Interviewer: The starting design is an 85-residue minibinder against an HTH arsR-type domain-containing protein from the Terrabacteria group.

The target: MPIIEELAAAVSLFHSLADPSRLLILRRLGQSEARVRDLTDELGLAQSTVSEHVACLRDCGLVTARAEGRQNFYSVATPEVLDVLESAQQLLASTGHKVDLCTTYGSQTR

The starting binder: SNYSIKDLAEVIEIFIEYLEKNISDNKDLLKKLKKMVKKIKKDKDEKKKKKNEKLLFQILFVLVSIMAPNGLDPLKILKEAEKKQ

Folding the sequences together gives this model.
């Protein structure tokens, strides 16, 4: 189906976003910039987990880094991704589901 | 883009049908999403085309988001669906 190739980028983006830890990190970075250490402390995630997800989000162009001395402060580079997450939650609510997408994905990874 | 809303809706229906067969949870959500997709396919409306396309992409994101924690790869699912032709 020719449409599969045209959708591949969107499907790949959505698949990369569909990780509970990555979504928690992305939502937190949407509020304000943060260091990896801030994310580990606030979200209760291991430093290696946060570092890996932040690197993936940077590679996708969704997160950017601001260097300040020896520290990197990360933030959302493409705020439209937060609109995608919010829209998906609104869709779920309209179907009678009251679930945060991040908590929906976390049931298997704990 | 080289696809119609009908083409996008058909891809989404493939994903819904696959999930209905292969996971045990989210059944009520999948039923509601399936109804929404069928309604969009029937929608006459030239002026709603962009709104309906956005809604189909929102549904696509929700479906992919169900697939990932279950270890399901959406591109593999579509390739397997093509083999049934």
């Amino acid at each position: 189906m020719p449409i599969i190739e045209e959708l591949a980028a969107a499907v790949s983006l959505f698949h990369s976003l569909a990780d509970p830890s990555r979504l928690l990190i992305l939502r937190r970075l949407g509020q304000s910039e943060a260091r990896v250490r801030d994310l580990t402390d606030e979200l209760g995630l291991a430093q290696s987990t946060v570092s890996e997800h932040v690197a993936c989000l940077r590679d996708c162009g969704l997160v950017t880094a601001r260097a300040e001395g020896r520290q990197n402060f990360y933030s959302v580079a493409t705020p439209e991704v937060l609109d995608v997450l919010e829209s998906a939650q609104q869709l779920l609510a309209s179907t009678g589901h009251k679930v945060d997408l991040c908590t929906t994905y976390g049931s298997q990874t704990r | 883009s080289n696809y119609s809303i009908k083409d996008l809706a058909e891809v989404i229906e493939i994903f819904i049908e696959y999930l209905e067969k292969n996971i045990s949870d989210n059944k009520d959500l999948l039923k509601k999403l399936k109804k929404m997709v069928k309604k969009i396919k029937k929608d006459k409306d030239e002026k709603k085309k962009k709104k309906n396309e956005k809604l189909l992409f929102q549904i696509l994101f929700v479906l992919v988001s169900i697939m990932a924690p279950n270890g399901l790869d959406p591109l593999k699912i579509l390739k397997e669906a093509e083999k049934k032709q």

How does it sit?

Designer: Its third helix lies across the target's F14, H15 and A88. Its first and fourth helices meet the target's N-terminal stretch, and its second lies against the target's L91, L92 and T95. Every structure and outcome here is a prediction, and none rests on measurement.

Interviewer: Binder A68, in helix 3, touches the target's A18. What does A68V do?

Designer: It is predicted to be tolerated. Valine keeps that contact and reaches the target's H15, but the extra bulk brings no evident benefit, so the starting design remains the running best.

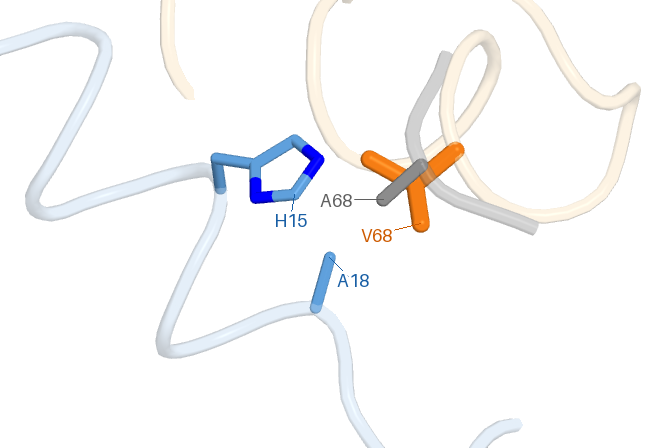
A68V, with the old side chain gray, the new one orange, and target residues H15 and A18 blue. Each close-up shows one of several predicted models, with close polar atoms joined by dashes; a bond that most other predictions lack is treated as absent in the text.

Interviewer: One turn earlier, binder V64 rests against the target's F14 and H15. What about V64W?

Designer: That is predicted to impair binding severely, and no reliable pose emerges. The large indole probably cannot fit where the helices lie so close. Valine stays.

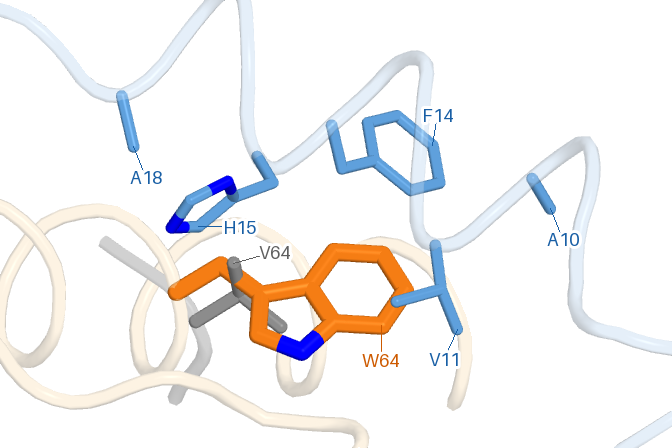
V64W beside target residues A10, V11, F14, H15 and A18.

Interviewer: Binder L60 also meets the target's F14. And L60V?

Designer: The variant underperforms in silico and is dropped. Its placement is uncertain, but a shorter side chain may fall short of the ring, and valine generally suits helices less well.

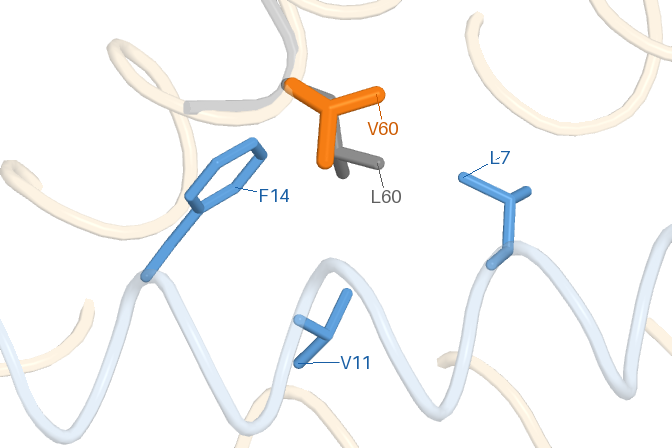
L60V with target residues L7, V11 and F14.

Interviewer: Y3, in the binder's opening loop, touches the target's I3, E6 and L7. How does Y3Q fare?

Designer: It is predicted to destabilize the complex, so tyrosine stays. There is no dependable pose to inspect, though glutamine plausibly lacks the broad face needed to cover this largely nonpolar patch.

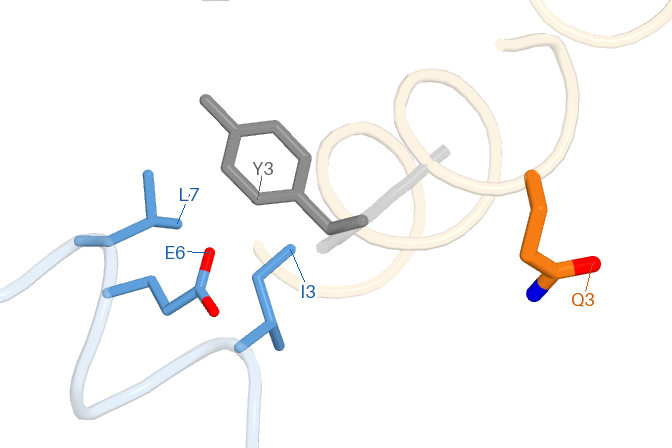
Y3Q laid onto the earlier pose, near target residues I3, E6 and L7.

Interviewer: In helix 4, binder E82 contacts the target's I4. What happens with E82D?

Designer: Predicted binding is about the same, and the change is not kept. Aspartate preserves both charge and contact, so the exact length seems unimportant here.

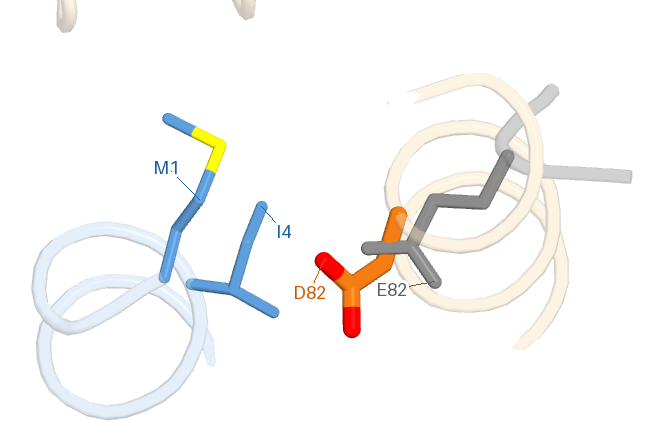
E82D, with the old binder laid onto the new pose, near target residues M1 and I4.

Interviewer: Binder S65, in helix 3, makes a backbone hydrogen bond to the target's Y105. What about S65Y?

Designer: This is predicted to improve binding and becomes the running best. Tyrosine lies against the target's A18, L23, V99 and L101, and hydrogen-bonds to the backbone of L101. It likely fills a nonpolar hollow that serine leaves empty, outweighing some contacts lost elsewhere.

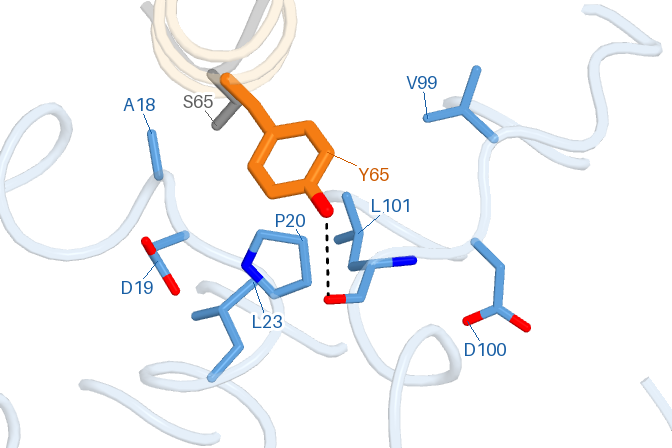
S65Y among target residues including A18, L23, V99 and L101.

Interviewer: With tyrosine in that hollow, what does Y65E do?

Designer: The variant is predicted to bind more weakly and is set aside. Glutamate reaches only the target's A18 and L101, without the hydrogen bond. Placing a charge among nonpolar groups is probably costly too.

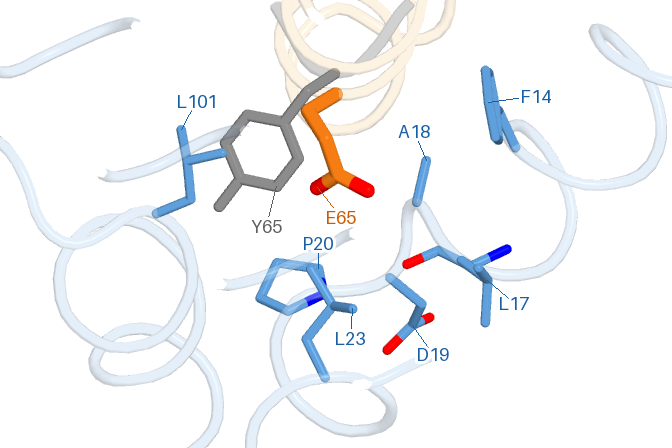
Y65E near target residues including A18, L23 and L101.

Interviewer: Binder L75, in helix 4, now touches the target's V11 and S12. And L75V?

Designer: It is predicted to be damaging, so leucine remains. Valine keeps the target's S12 but loses V11, suggesting that leucine's length is needed to reach the hydrophobic partner.

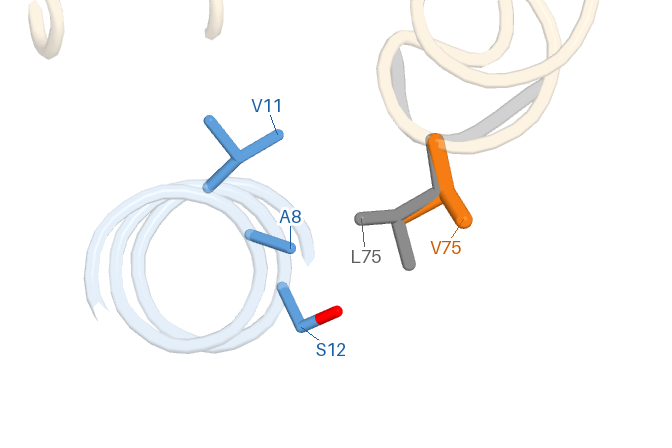
L75V with target residues A8, V11 and S12.

Interviewer: Binder P69, in helix 3, has no consistent target contact in the running best. What does P69A do?

Designer: It is predicted to be neutral and is not adopted. Alanine just grazes the target's Y105, and the gains and losses elsewhere appear to balance.

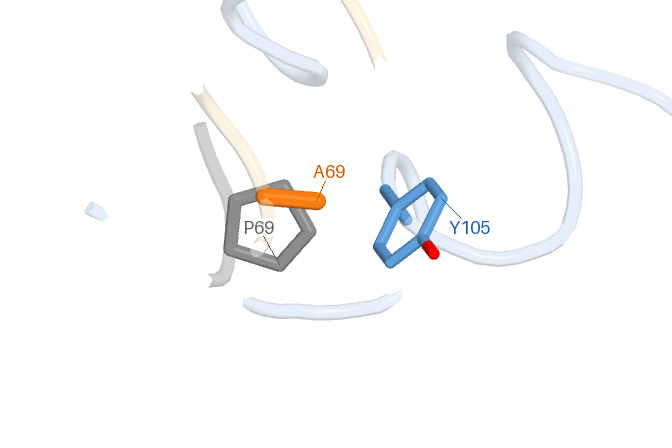
P69A beside target residue Y105.

Interviewer: In helix 2, binder K32 leans on the target's T95 and hydrogen-bonds to its backbone. What about K32T?

Designer: The two perform alike in silico, so lysine stays. Threonine still touches that residue without the bond, which is presumably worth little where water can compete for it.

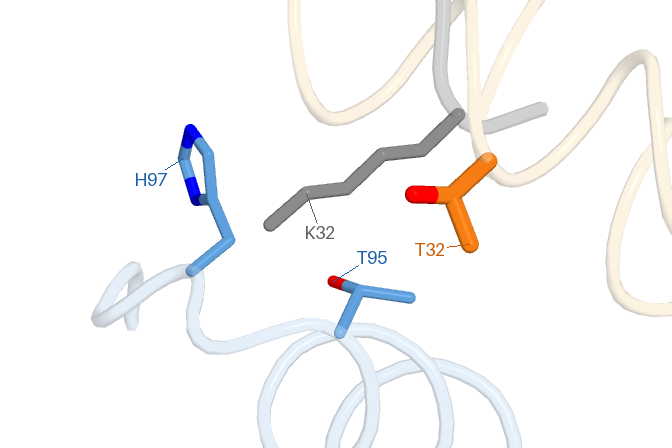
K32T near target residues T95 and H97.

Interviewer: Back to binder Y65, against the target's A18, L23, V99 and L101. How does Y65M fare?

Designer: It is predicted to impair binding, and tyrosine is retained. Methionine keeps only the target's A18 and L23 and loses the hydrogen bond. Being nonpolar seems insufficient; the ring probably spans the hollow better than either flexible replacement.

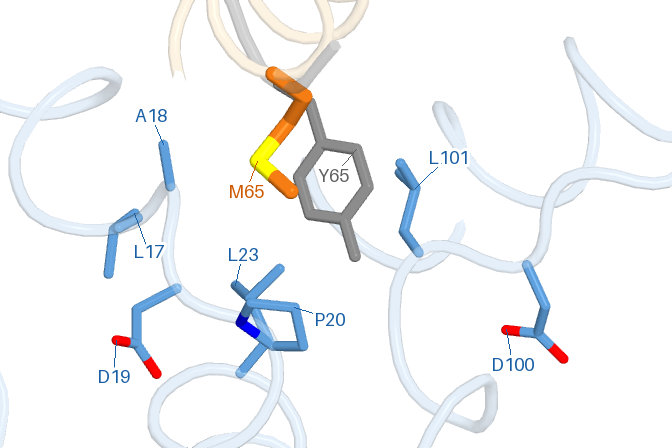
Y65M among target residues including A18, L23 and L101.

Interviewer: N2, in the binder's opening loop, makes a backbone hydrogen bond to the target's E6. And N2K?

Designer: That underperforms in silico and is discarded. Lysine only brushes the target's P2 and E6, and the bond disappears. Binder Y3 also loses the target's L7, so the loop may shift. Nearby opposite charges do not guarantee a salt bridge.

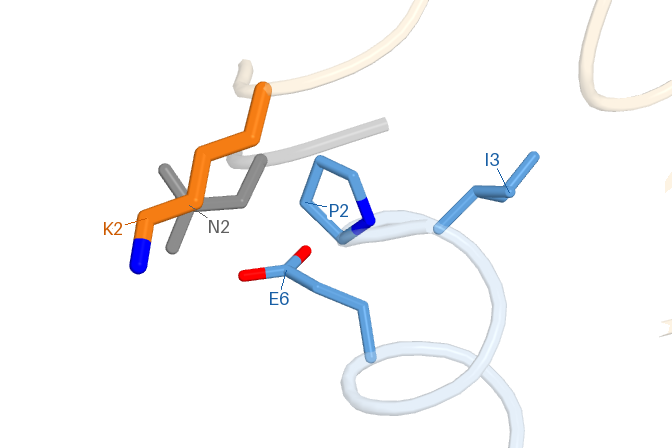
N2K with target residues P2, I3 and E6.

Interviewer: Binder Q58, in helix 3, contacts the target's S87. What happens with Q58A?

Designer: It is predicted to stabilize the complex, making S65Y/Q58A the running best. Alanine touches both S87 and A88 on the target, although binder F61 loses its contact with the latter. A small, helix-favoring residue probably lets the surfaces fit more snugly.

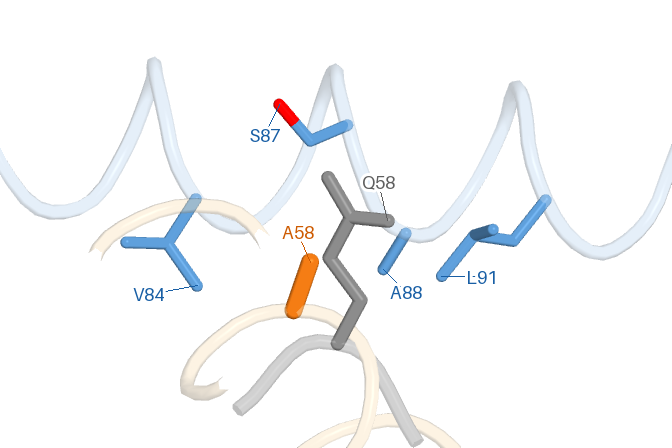
Q58A facing target residues V84, S87, A88 and L91.

Interviewer: Binder Y3 now lies on the target's I4, E6 and L7. What does Y3F do?

Designer: The variant is predicted to bind more weakly, so tyrosine stays. Phenylalanine holds the target's I4 and L7 but loses E6. Together with the glutamine result, this suggests that both ring and hydroxyl matter, though no hydrogen bond from that hydroxyl is modelled.

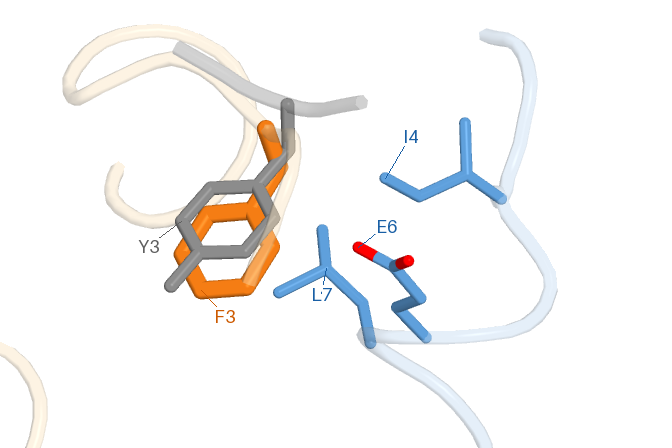
Y3F beside target residues I4, E6 and L7.

Interviewer: Binder D28, in helix 2, skims the target's H97. What about D28Y?

Designer: It is predicted to be tolerated, with no real gain, and is not carried forward. Tyrosine rests on the target's T95, perhaps too near the rim to bury much surface.

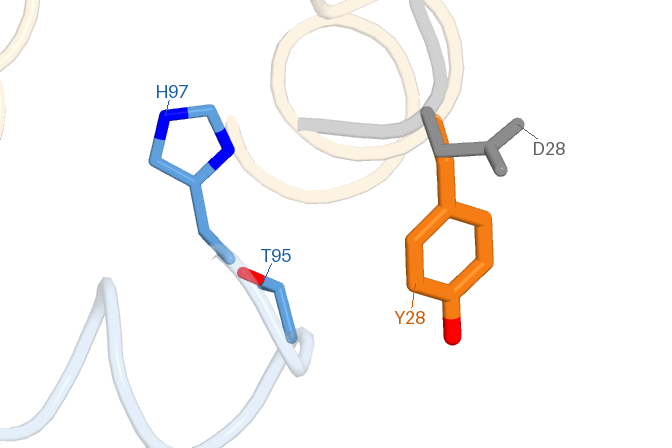
D28Y near target residues T95 and H97.

Interviewer: Binder A58 sits against the target's S87 and A88. How does A58Y fare?

Designer: It is predicted to be very damaging. Tyrosine meets the target's V84 and S87, while distant contacts with the target's M1 and I3 vanish. The ring may push the binder out of position despite gains elsewhere, which fits alanine also outperforming glutamine in silico.

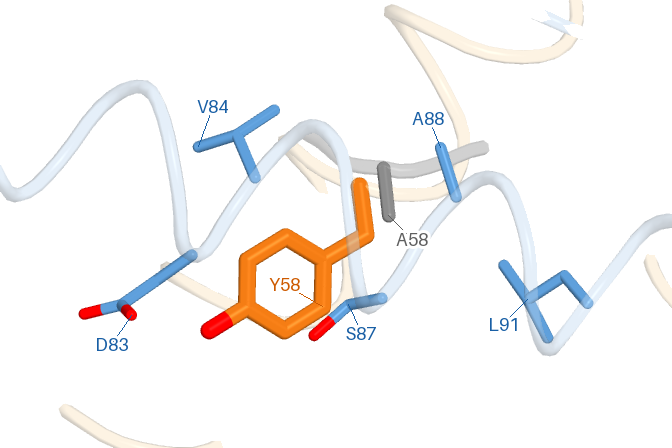
A58Y facing target residues D83, V84, S87, A88 and L91.

Interviewer: Which design is best overall?

Designer: S65Y/Q58A, which is predicted to bind far more tightly than the start, with a confidently modelled interface.

Its sequence: SNYSIKDLAEVIEIFIEYLEKNISDNKDLLKKLKKMVKKIKKDKDEKKKKKNEKLLFAILFVLVYIMAPNGLDPLKILKEAEKKQ

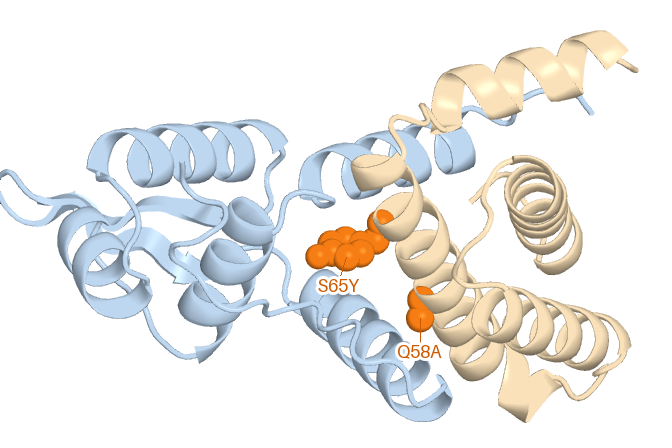
The final complex, with the target pale blue, the binder pale orange, and the changed side chains A58 and Y65 as orange spheres.

Interviewer: What does this target want from a binder?

Designer: The predictions favor a largely nonpolar face on helix 3, with each side chain sized to its site. That means tyrosine at binder position 65 to span the target's A18, L23 and L101, and a small alanine at 58 against the target's S87 and A88. The tyrosine's hydrogen bond is absent from the final model, so its packing may matter more. Around the target's F14, the binder does better with leucine at 60 and compact valine at 64. Binder F57, F61 and V62 complete this face, though no variant tests them.

Along the target's N-terminal helix, the predictions favor keeping binder N2 with its backbone hydrogen bond, Y3 with both ring and hydroxyl, and L75 with its reach. Binder positions 28, 32, 68, 69 and 82 each tolerate the one replacement tried. The changes to avoid, on this evidence, are large rings at 58 or 64, shortening at 60 or 75, glutamate or methionine at 65, lysine at 2, and glutamine or phenylalanine at 3.